The surface covered by our nanobody ran from a helix near the target's N-terminus across the hydrophobic face of a beta sheet, with charged and polar side chains around the rim. The target was a Roadblock/LAMTOR2 domain-containing protein from Alveolata. Every structure and outcome here was predicted by a model, and none was measured.

The target sequence: MAGAQTSEVDAVLKGFLTDYPTIIGFVVINADGIPTKWHESMPYERAVIYAALMSDFIAHCKKSLRGLLTGPAESELANVRLRTKEGTEIICVTQTEYTLVVIQNCTGKPWVQDEEAAGAAGGGEAGA

The starting nanobody, numbered sequentially along its chain: EVQLVESGGGLVQAGGSLRLSCVASGISAILIFAAWYRQPPGNERDWVATILLFFERYADSVKGRFTVSRDNAKNTLYLQMNSLEPEDTATYYCWDAIADIWGQGTLVTVSS

The predicted pose of the binder on its target:
């Protein structure tokens, strides 16, 4: 029997990770800061670290926005997007009850730079 | 209580178009990780399309014809269905993956 049906969430996420290999991680975090779902290749310890650090970071972002923006609207933080120089992107969307964290490789580039390819062609079989 | 409400279903001729809407009520359903499913008469529920943040994924049978999208301001998920075929006849359901809740469904009938 498909028990709890291997959760619809699990099935949908598996399809996504196949179609979007640049997505290298994700974590769903409940209102208490506890990870409830995470990437199949991510150890639980990593999910806990993401949950703790990103929850704390989001709280700080909200505090900073309150200090920078004086409007009475209580604008909710819509999302946070962090990008490293190497092209890793961490995207967080938070709501009152859940936070979704997605980690992706935004470079899309091969591990080896074009410089190596050019050098190999010059020094390789052509014997230039 | 949090609810998802689908609308926009109806009878349409083959080759036609429909746009389904799914509106979330309550504070826990945001439709940022959400999907459309469909259940053809007498058959099991089949996955149609999913949206995760800015990423979209489609079942092969609808790719190129259907588009999932989200309106943040209205907290609404859409399914634009073009070039409809009789095989698209089904009850269409909206699902919020974060809250793990389903809508009641909206019937789409595509006649030849």
């Amino acid at each position: 029997m498909a028990g709890a049906q291997t959760s619809e969430v699990d099935a949908v996420l598996k399809g996504f990770l196949t179609d979007y290999p640049t997505i290298i991680g994700f974590v769903v975090i409940n209102a208490d800061g506890i990870p409830t779902k995470w990437h199949e290749s991510m150890p639980y310890e990593r999910a806990v670290i993401y949950a703790a650090l990103m929850s704390d970071f989001i709280a700080h972002c909200k505090k900073s926005l309150r200090g920078l923006l004086t409007g009475p609207a209580e604008s909710e933080l819509a999302n946070v997007r962090l990008r490293t120089k190497e092209g890793t992107e961490i995207i967080c969307v938070t709501q009152t009850e859940y936070t979704l964290v997605v980690i992706q490789n935004c470079t899309g580039k091969p591990w080896v730079q074009d410089e190596e390819a050019a050098g190999a062609a010059g020094g390789g079989e052509a014997g230039a | 209580e949090v609810q998802l409400v689908e609308s926009g279903g109806g009878l349409v001729q083959a080759g036609g178009s429909l746009r389904l809407s799914c509106v979330a009520s309550g504070i826990s359903a945001i439709l940022i990780f959400a999907a459309w499913y469909r259940q053809p008469p007498g058959n099991e529920r089949d996955w149609v399309a999913t949206i995760l943040l800015f990423f979209e994924r489609y079942a092969d049978s609808v790719k190129g014809r259907f588009t999932v999208s989200r309106d943040n301001a209205k907290n609404t998920l859409y399914l634009q269905m073009n070039s409809l075929e009789p095989e698209d006849t089904a009850t269409y359901y909206c699902w919020d993956a974060i809250a793990d809740i389903w809508g009641q469904g909206t019937l789409v009938t595509v006649s030849s």

At the outset, the binder's CDR1 reached target Q95 and E97, CDR2 covered target F16 and the neighbouring sheet, and CDR3 and the framework met the helix around target E8.

## Mutant 1: F55Y and E56T

Between the starting design and this CDR2 mutant, neither was predicted to bind better. Binder Y55 still lay against target F16, Y20 and I23, and now hydrogen-bonded to Q104. Binder position 56 held target Y20 through its backbone, as threonine could equally do. The start remained the working design.

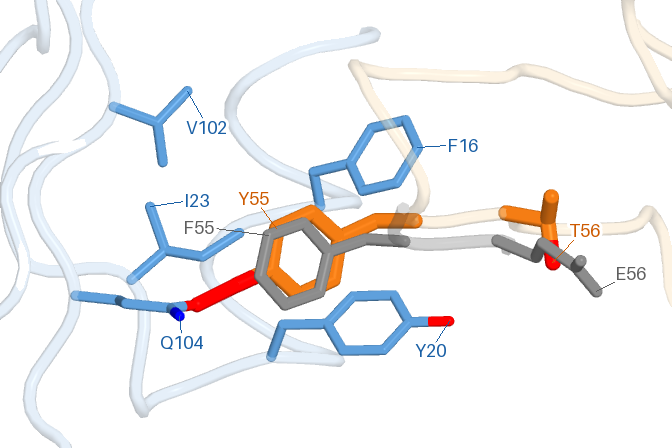
F55Y and E56T near target F16, Y20, I23 and Q104, with old side chains gray, new ones orange and target residues blue. Here and below, any dashes link polar atoms that lie close in one sampled model; a bond that most other predictions lack is treated as absent in the text.

## Mutant 2: I27V and S28T

Relative to the working design, these CDR1 mutations did not alter the predicted association. Both positions let go of target E97, while binder T28 met target T96 and binder D100 met target Q5. The old contacts were apparently replaceable, and neither mutation was kept.

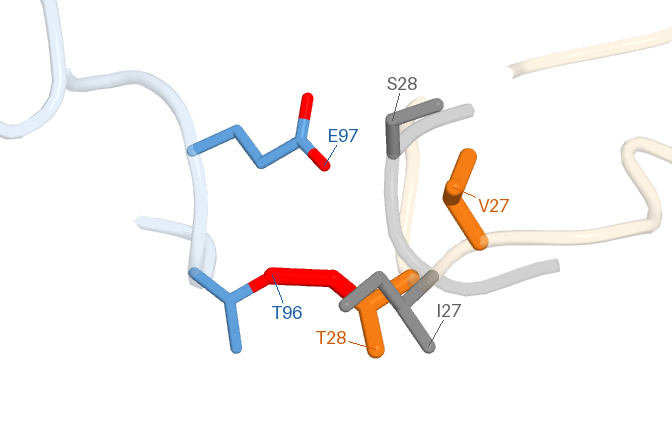
I27V and S28T beside target T96 and E97.

## Mutant 3: S28N and R57Y

With S28N in CDR1 and R57Y in CDR2, the computed binding strength shrank. Binder S28 had hydrogen-bonded to target E97, and binder R57 had formed a salt bridge with target D19, which neutral tyrosine cannot replace. The mutant could not be placed reliably, so its contacts were unknown.

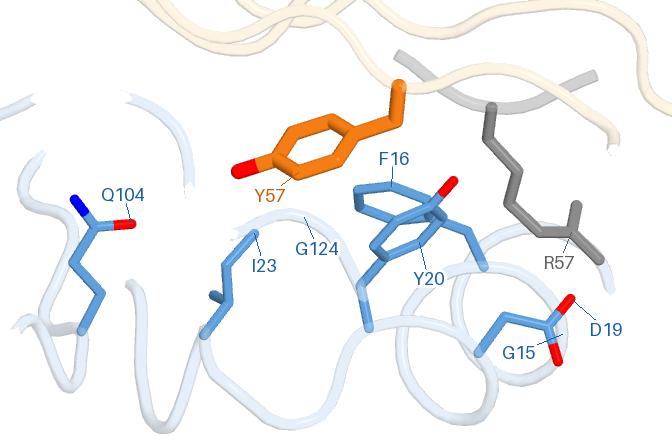
R57Y near target G15, F16, D19 and Y20.

## Mutant 4: I32N and A99R

With I32N in CDR1 and A99R in CDR3, the modelled association seemed to improve. Binder N32 stayed against target V93, trading contact with L100 for a hydrogen bond to Y98. Where alanine had made no lasting contact, binder R99 hydrogen-bonded to target Q95 and formed a salt bridge with E97. Polar groups plausibly suited this rim, though neither mutation could be credited alone. Both entered the working design.

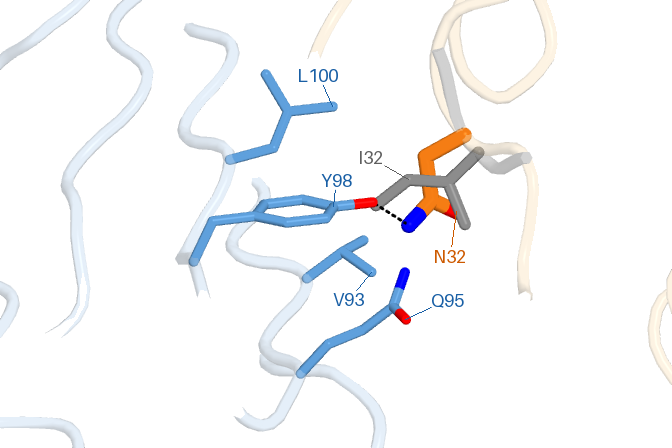
I32N among target V93, Q95, Y98 and L100.

## Mutant 5: S28Y and L53F

For the binder carrying this pair, predicted association was strongly disfavored relative to the working design. Binder S28 had been hydrogen-bonding to target T96, while L53 in CDR2 nestled among target I91, V93, L100 and V102. Either ring may have been too bulky, but no dependable structure emerged to check that.

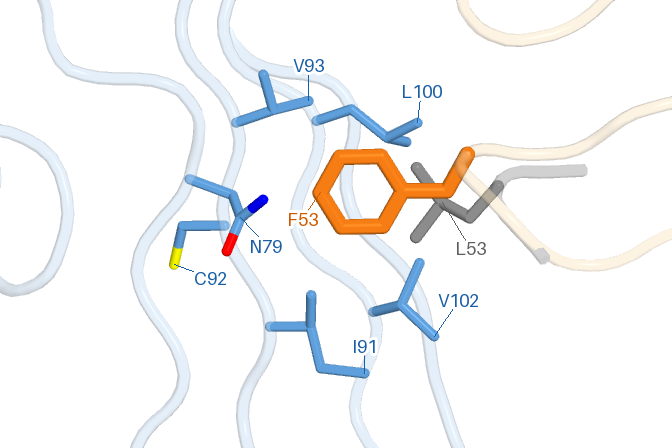
L53F over target I91, V93, L100 and V102.

## Mutant 6: N32V and R57Y

Of the working design and this mutant, the better predicted binder was the working design, by far. Valine lacked the amide that linked binder N32 to target Y98, and tyrosine lacked the charge that paired binder R57 with target D19. Either loss might have mattered, although the mutant's placement was uncertain.

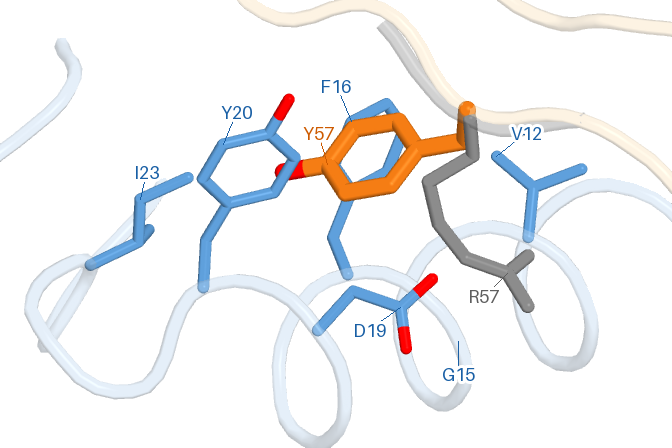
R57Y near target G15, F16 and D19, with the mutant laid onto the earlier design's pose.

## Mutant 7: R57Y and A97I

Relative to the working design, these mutations greatly weakened the predicted association. A97 in CDR3 had only grazed target V9 and K37, and the new contacts could not be established. R57Y had now lost with three different partners, which suggested, without proving, that the arginine mattered.

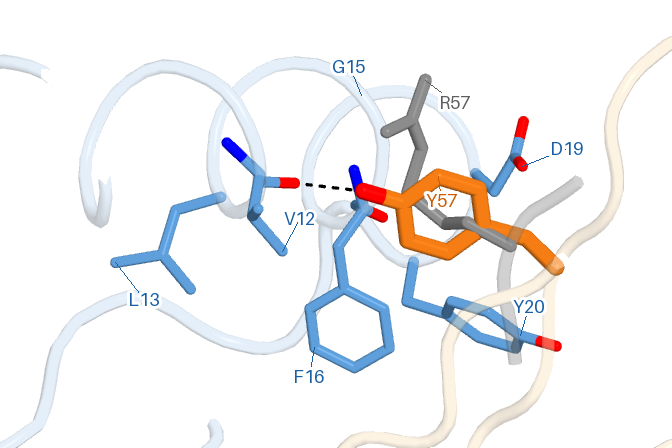
R57Y beside target V12, G15, F16 and D19.

## Mutant 8: A29Y and W95Y

For this mutant, the computed binding strength fell. Binder position 29 only brushed target Q95, before and after. In CDR3, W95 had covered target E8 and V9, whereas the smaller tyrosine reached only E8. Binder R99 also lost its hydrogen bond to target Q95, and new contacts from binder I30 apparently did not compensate.

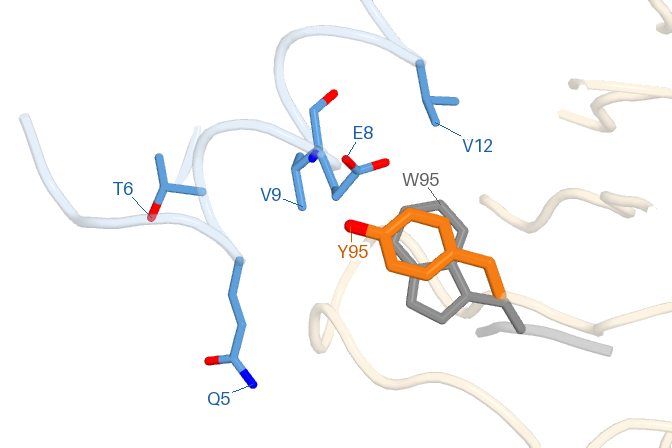
W95Y near target E8, V9 and V12.

## Mutant 9: S28N and F55Y

With these two together, the modelled association seemed to improve. Binder Y55 again hydrogen-bonded to target Q104 while keeping its ring contacts, and binder I98 picked up target L100. Yet binder N28 gave up serine's hydrogen bonds to target T96, and F55Y had brought no gain alongside E56T, so the contacts explained this only partly. Both mutations were carried forward.

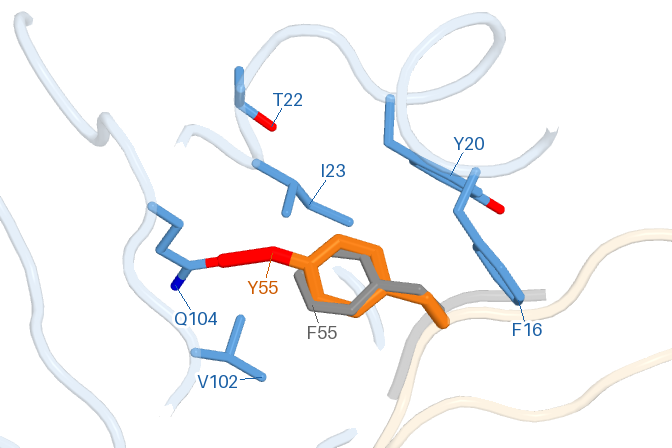
F55Y among target F16, Y20, I23 and Q104.

## Mutant 10: A29S and I30R

With these CDR1 mutations, predicted association was heavily disfavored relative to the working design. Binder position 29 remained marginal. Binder R30 kept the backbone hydrogen bond to target Q95 and added one to Y98, but lost isoleucine's packing against Q95. That modest change did not readily explain so large a drop.

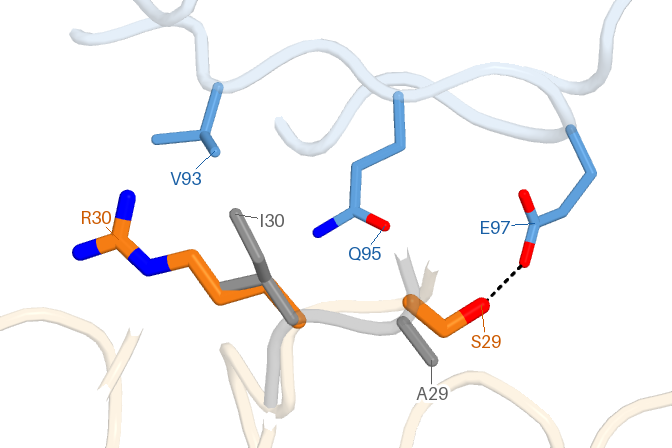
A29S and I30R near target V93, Q95 and E97.

## Mutant 11: A97V and I98P

Between the working design and this CDR3 mutant, the mutant was predicted to bind far better. Where alanine had skimmed target V9, binder V97 pressed against target V12 and K37 and made a backbone hydrogen bond to K37. Binder P98 kept target V28 and Y98 but released L100, while binder F33 gained target V28 and L100. Valine may have filled a gap while proline stiffened the loop. Both joined the working design.

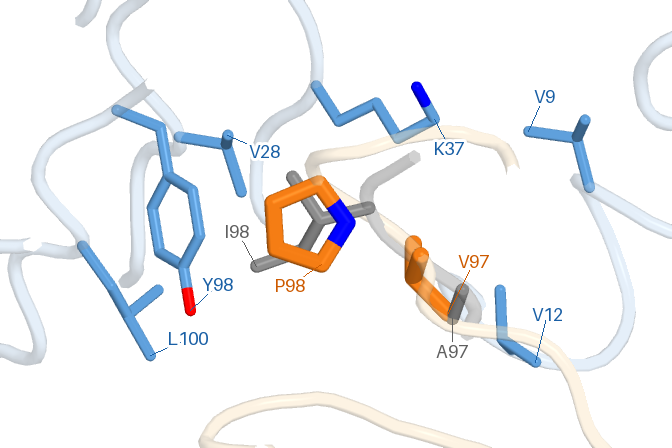
A97V and I98P among target V12, V28, K37 and Y98.

## Mutant 12: N32Y and E56L

Relative to the working design, this pair sharply weakened the computed association. Binder Y32 lay against target V93 and Q95, without asparagine's hydrogen bond to Y98, and framework R45 lost its salt bridge to target E8. Binder L56 kept the backbone bond to target Y20, making position 32 the likelier cause.

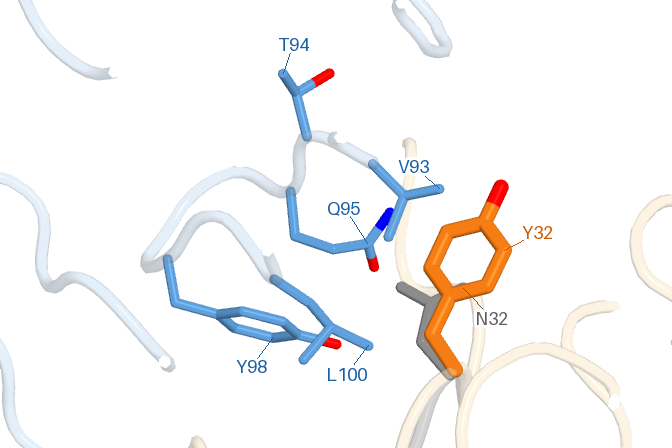
N32Y beside target V93, Q95 and Y98.

## Mutant 13: I30R and L52A

For this mutant, the predicted binding strength shrank greatly. Binder I30 had rested on target Q95, and L52 in CDR2 on target F16, F26 and L100. Alanine probably left a hollow, but there was no trustworthy structure, and I30R had already featured in a large loss.

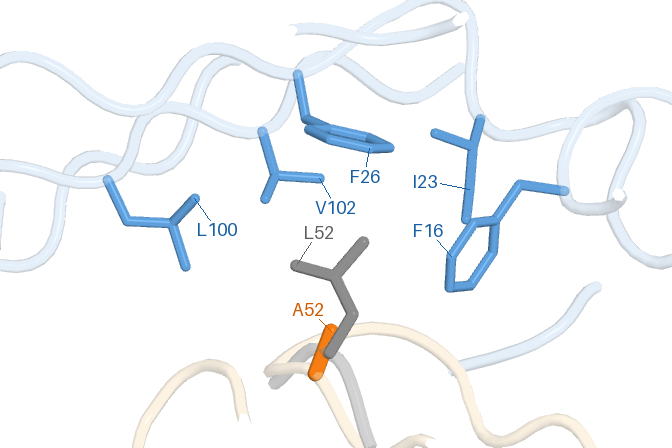
L52A near target F16, F26 and L100, with the mutant laid onto the earlier design's pose.

## Mutant 14: F54L and R99L

With F54L in CDR2 and R99L in CDR3, the modelled association seemed to deteriorate badly. Binder position 54 lost its hold on target I91. Binder L99 still touched target E97 and Y98, but could form neither the salt bridge to E97 nor the hydrogen bond to Q95. Either mutation could have been responsible.

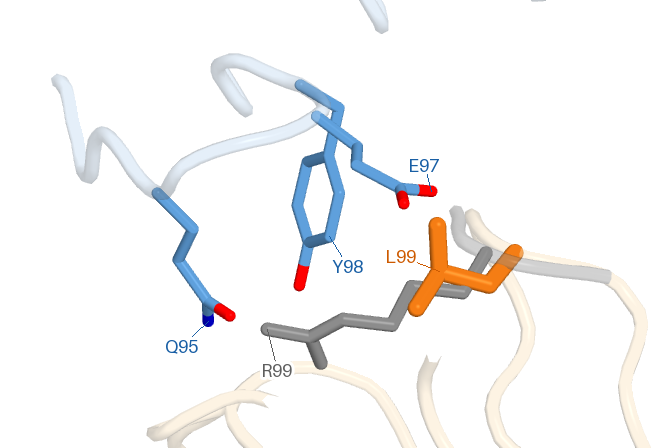
R99L beside target Q95, E97 and Y98.

## Mutant 15: W95F and P98I

For the binder carrying these CDR3 mutations, predicted association was strongly disfavored. Binder W95 had spanned target A4, V9 and V12, while phenylalanine reached only V9. The restored binder I98 regained target L100, but binder F33 lost target V28. A smaller ring and a looser loop may both have contributed.

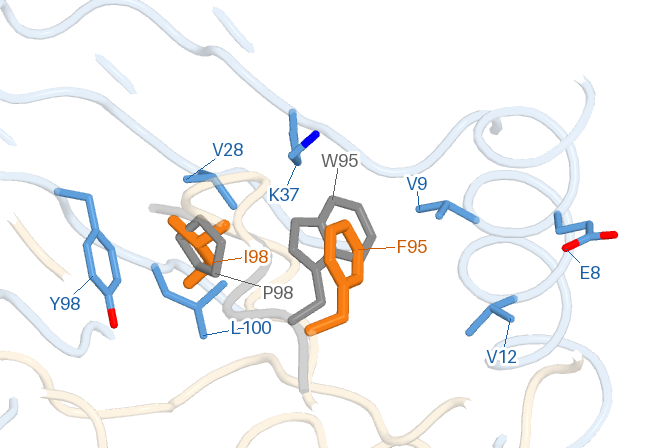
W95F and P98I among target V9, V12, V28, Y98 and L100.

## Mutant 16: F54R and D100W

Of the working design and this mutant, the working design was much the better predicted binder. Binder R54 left target I91 and scarcely reached E115 and E116. In CDR3, W100 lay across target Q5, T6, V9 and K37, but lacked aspartate's hydrogen bond to the target A4 backbone. Binder R45 also lost its salt bridge to target E8, and the added packing apparently could not offset these losses.

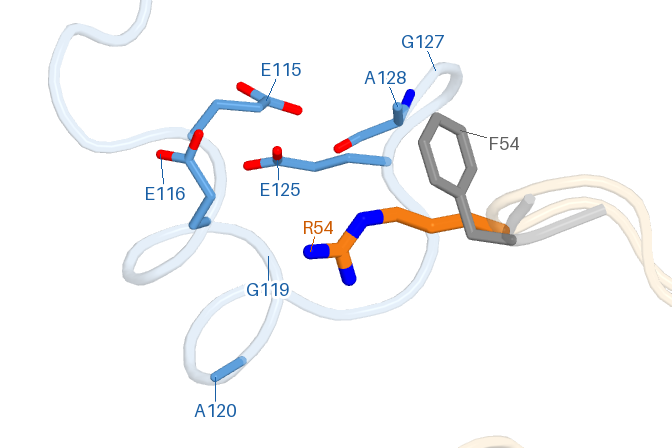
F54R near target E115 and E116.

## The best design and what the target wanted

The best design was mutant 11, which carried S28N, I32N, F55Y, A97V, I98P and A99R and was predicted to bind far better than the start.

Its sequence: EVQLVESGGGLVQAGGSLRLSCVASGINAILNFAAWYRQPPGNERDWVATILLFYERYADSVKGRFTVSRDNAKNTLYLQMNSLEPEDTATYYCWDVPRDIWGQGTLVTVSS

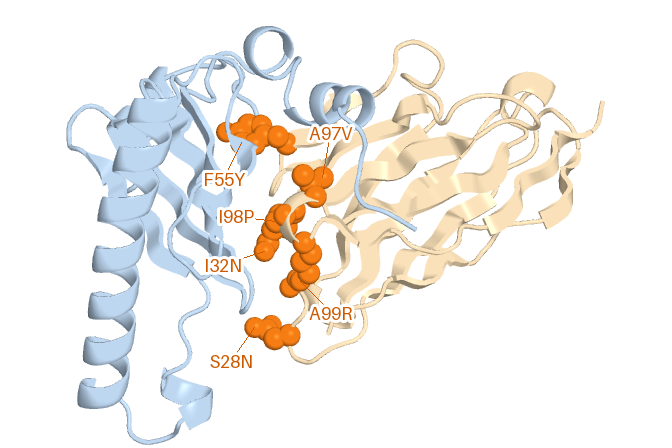
The whole final complex, with the target pale blue, the binder pale orange and side chains that differ from the start as orange spheres.

Because mutations came in pairs, preferences at single positions remained inferences. The predictions favored a closely fitted hydrophobic centre, with binder F33, L52 and L53 on the sheet, F54 on target I91, the large W95 ring on the helix, and compact V97 and P98 beside it.

Around that centre they favored polar partners: arginines at binder 57 and 99 for target D19 and E97, asparagine at binder 32 for target Y98, and, less certainly, tyrosine at binder 55 for target Q104. Binder position 28 accepted several small polar side chains.

The changes to avoid, by these predictions, were removing either arginine, shrinking binder L52 or W95, replacing binder F54, putting arginine at binder 30, and adding aromatic bulk at binder 28, 32, 53 or 100.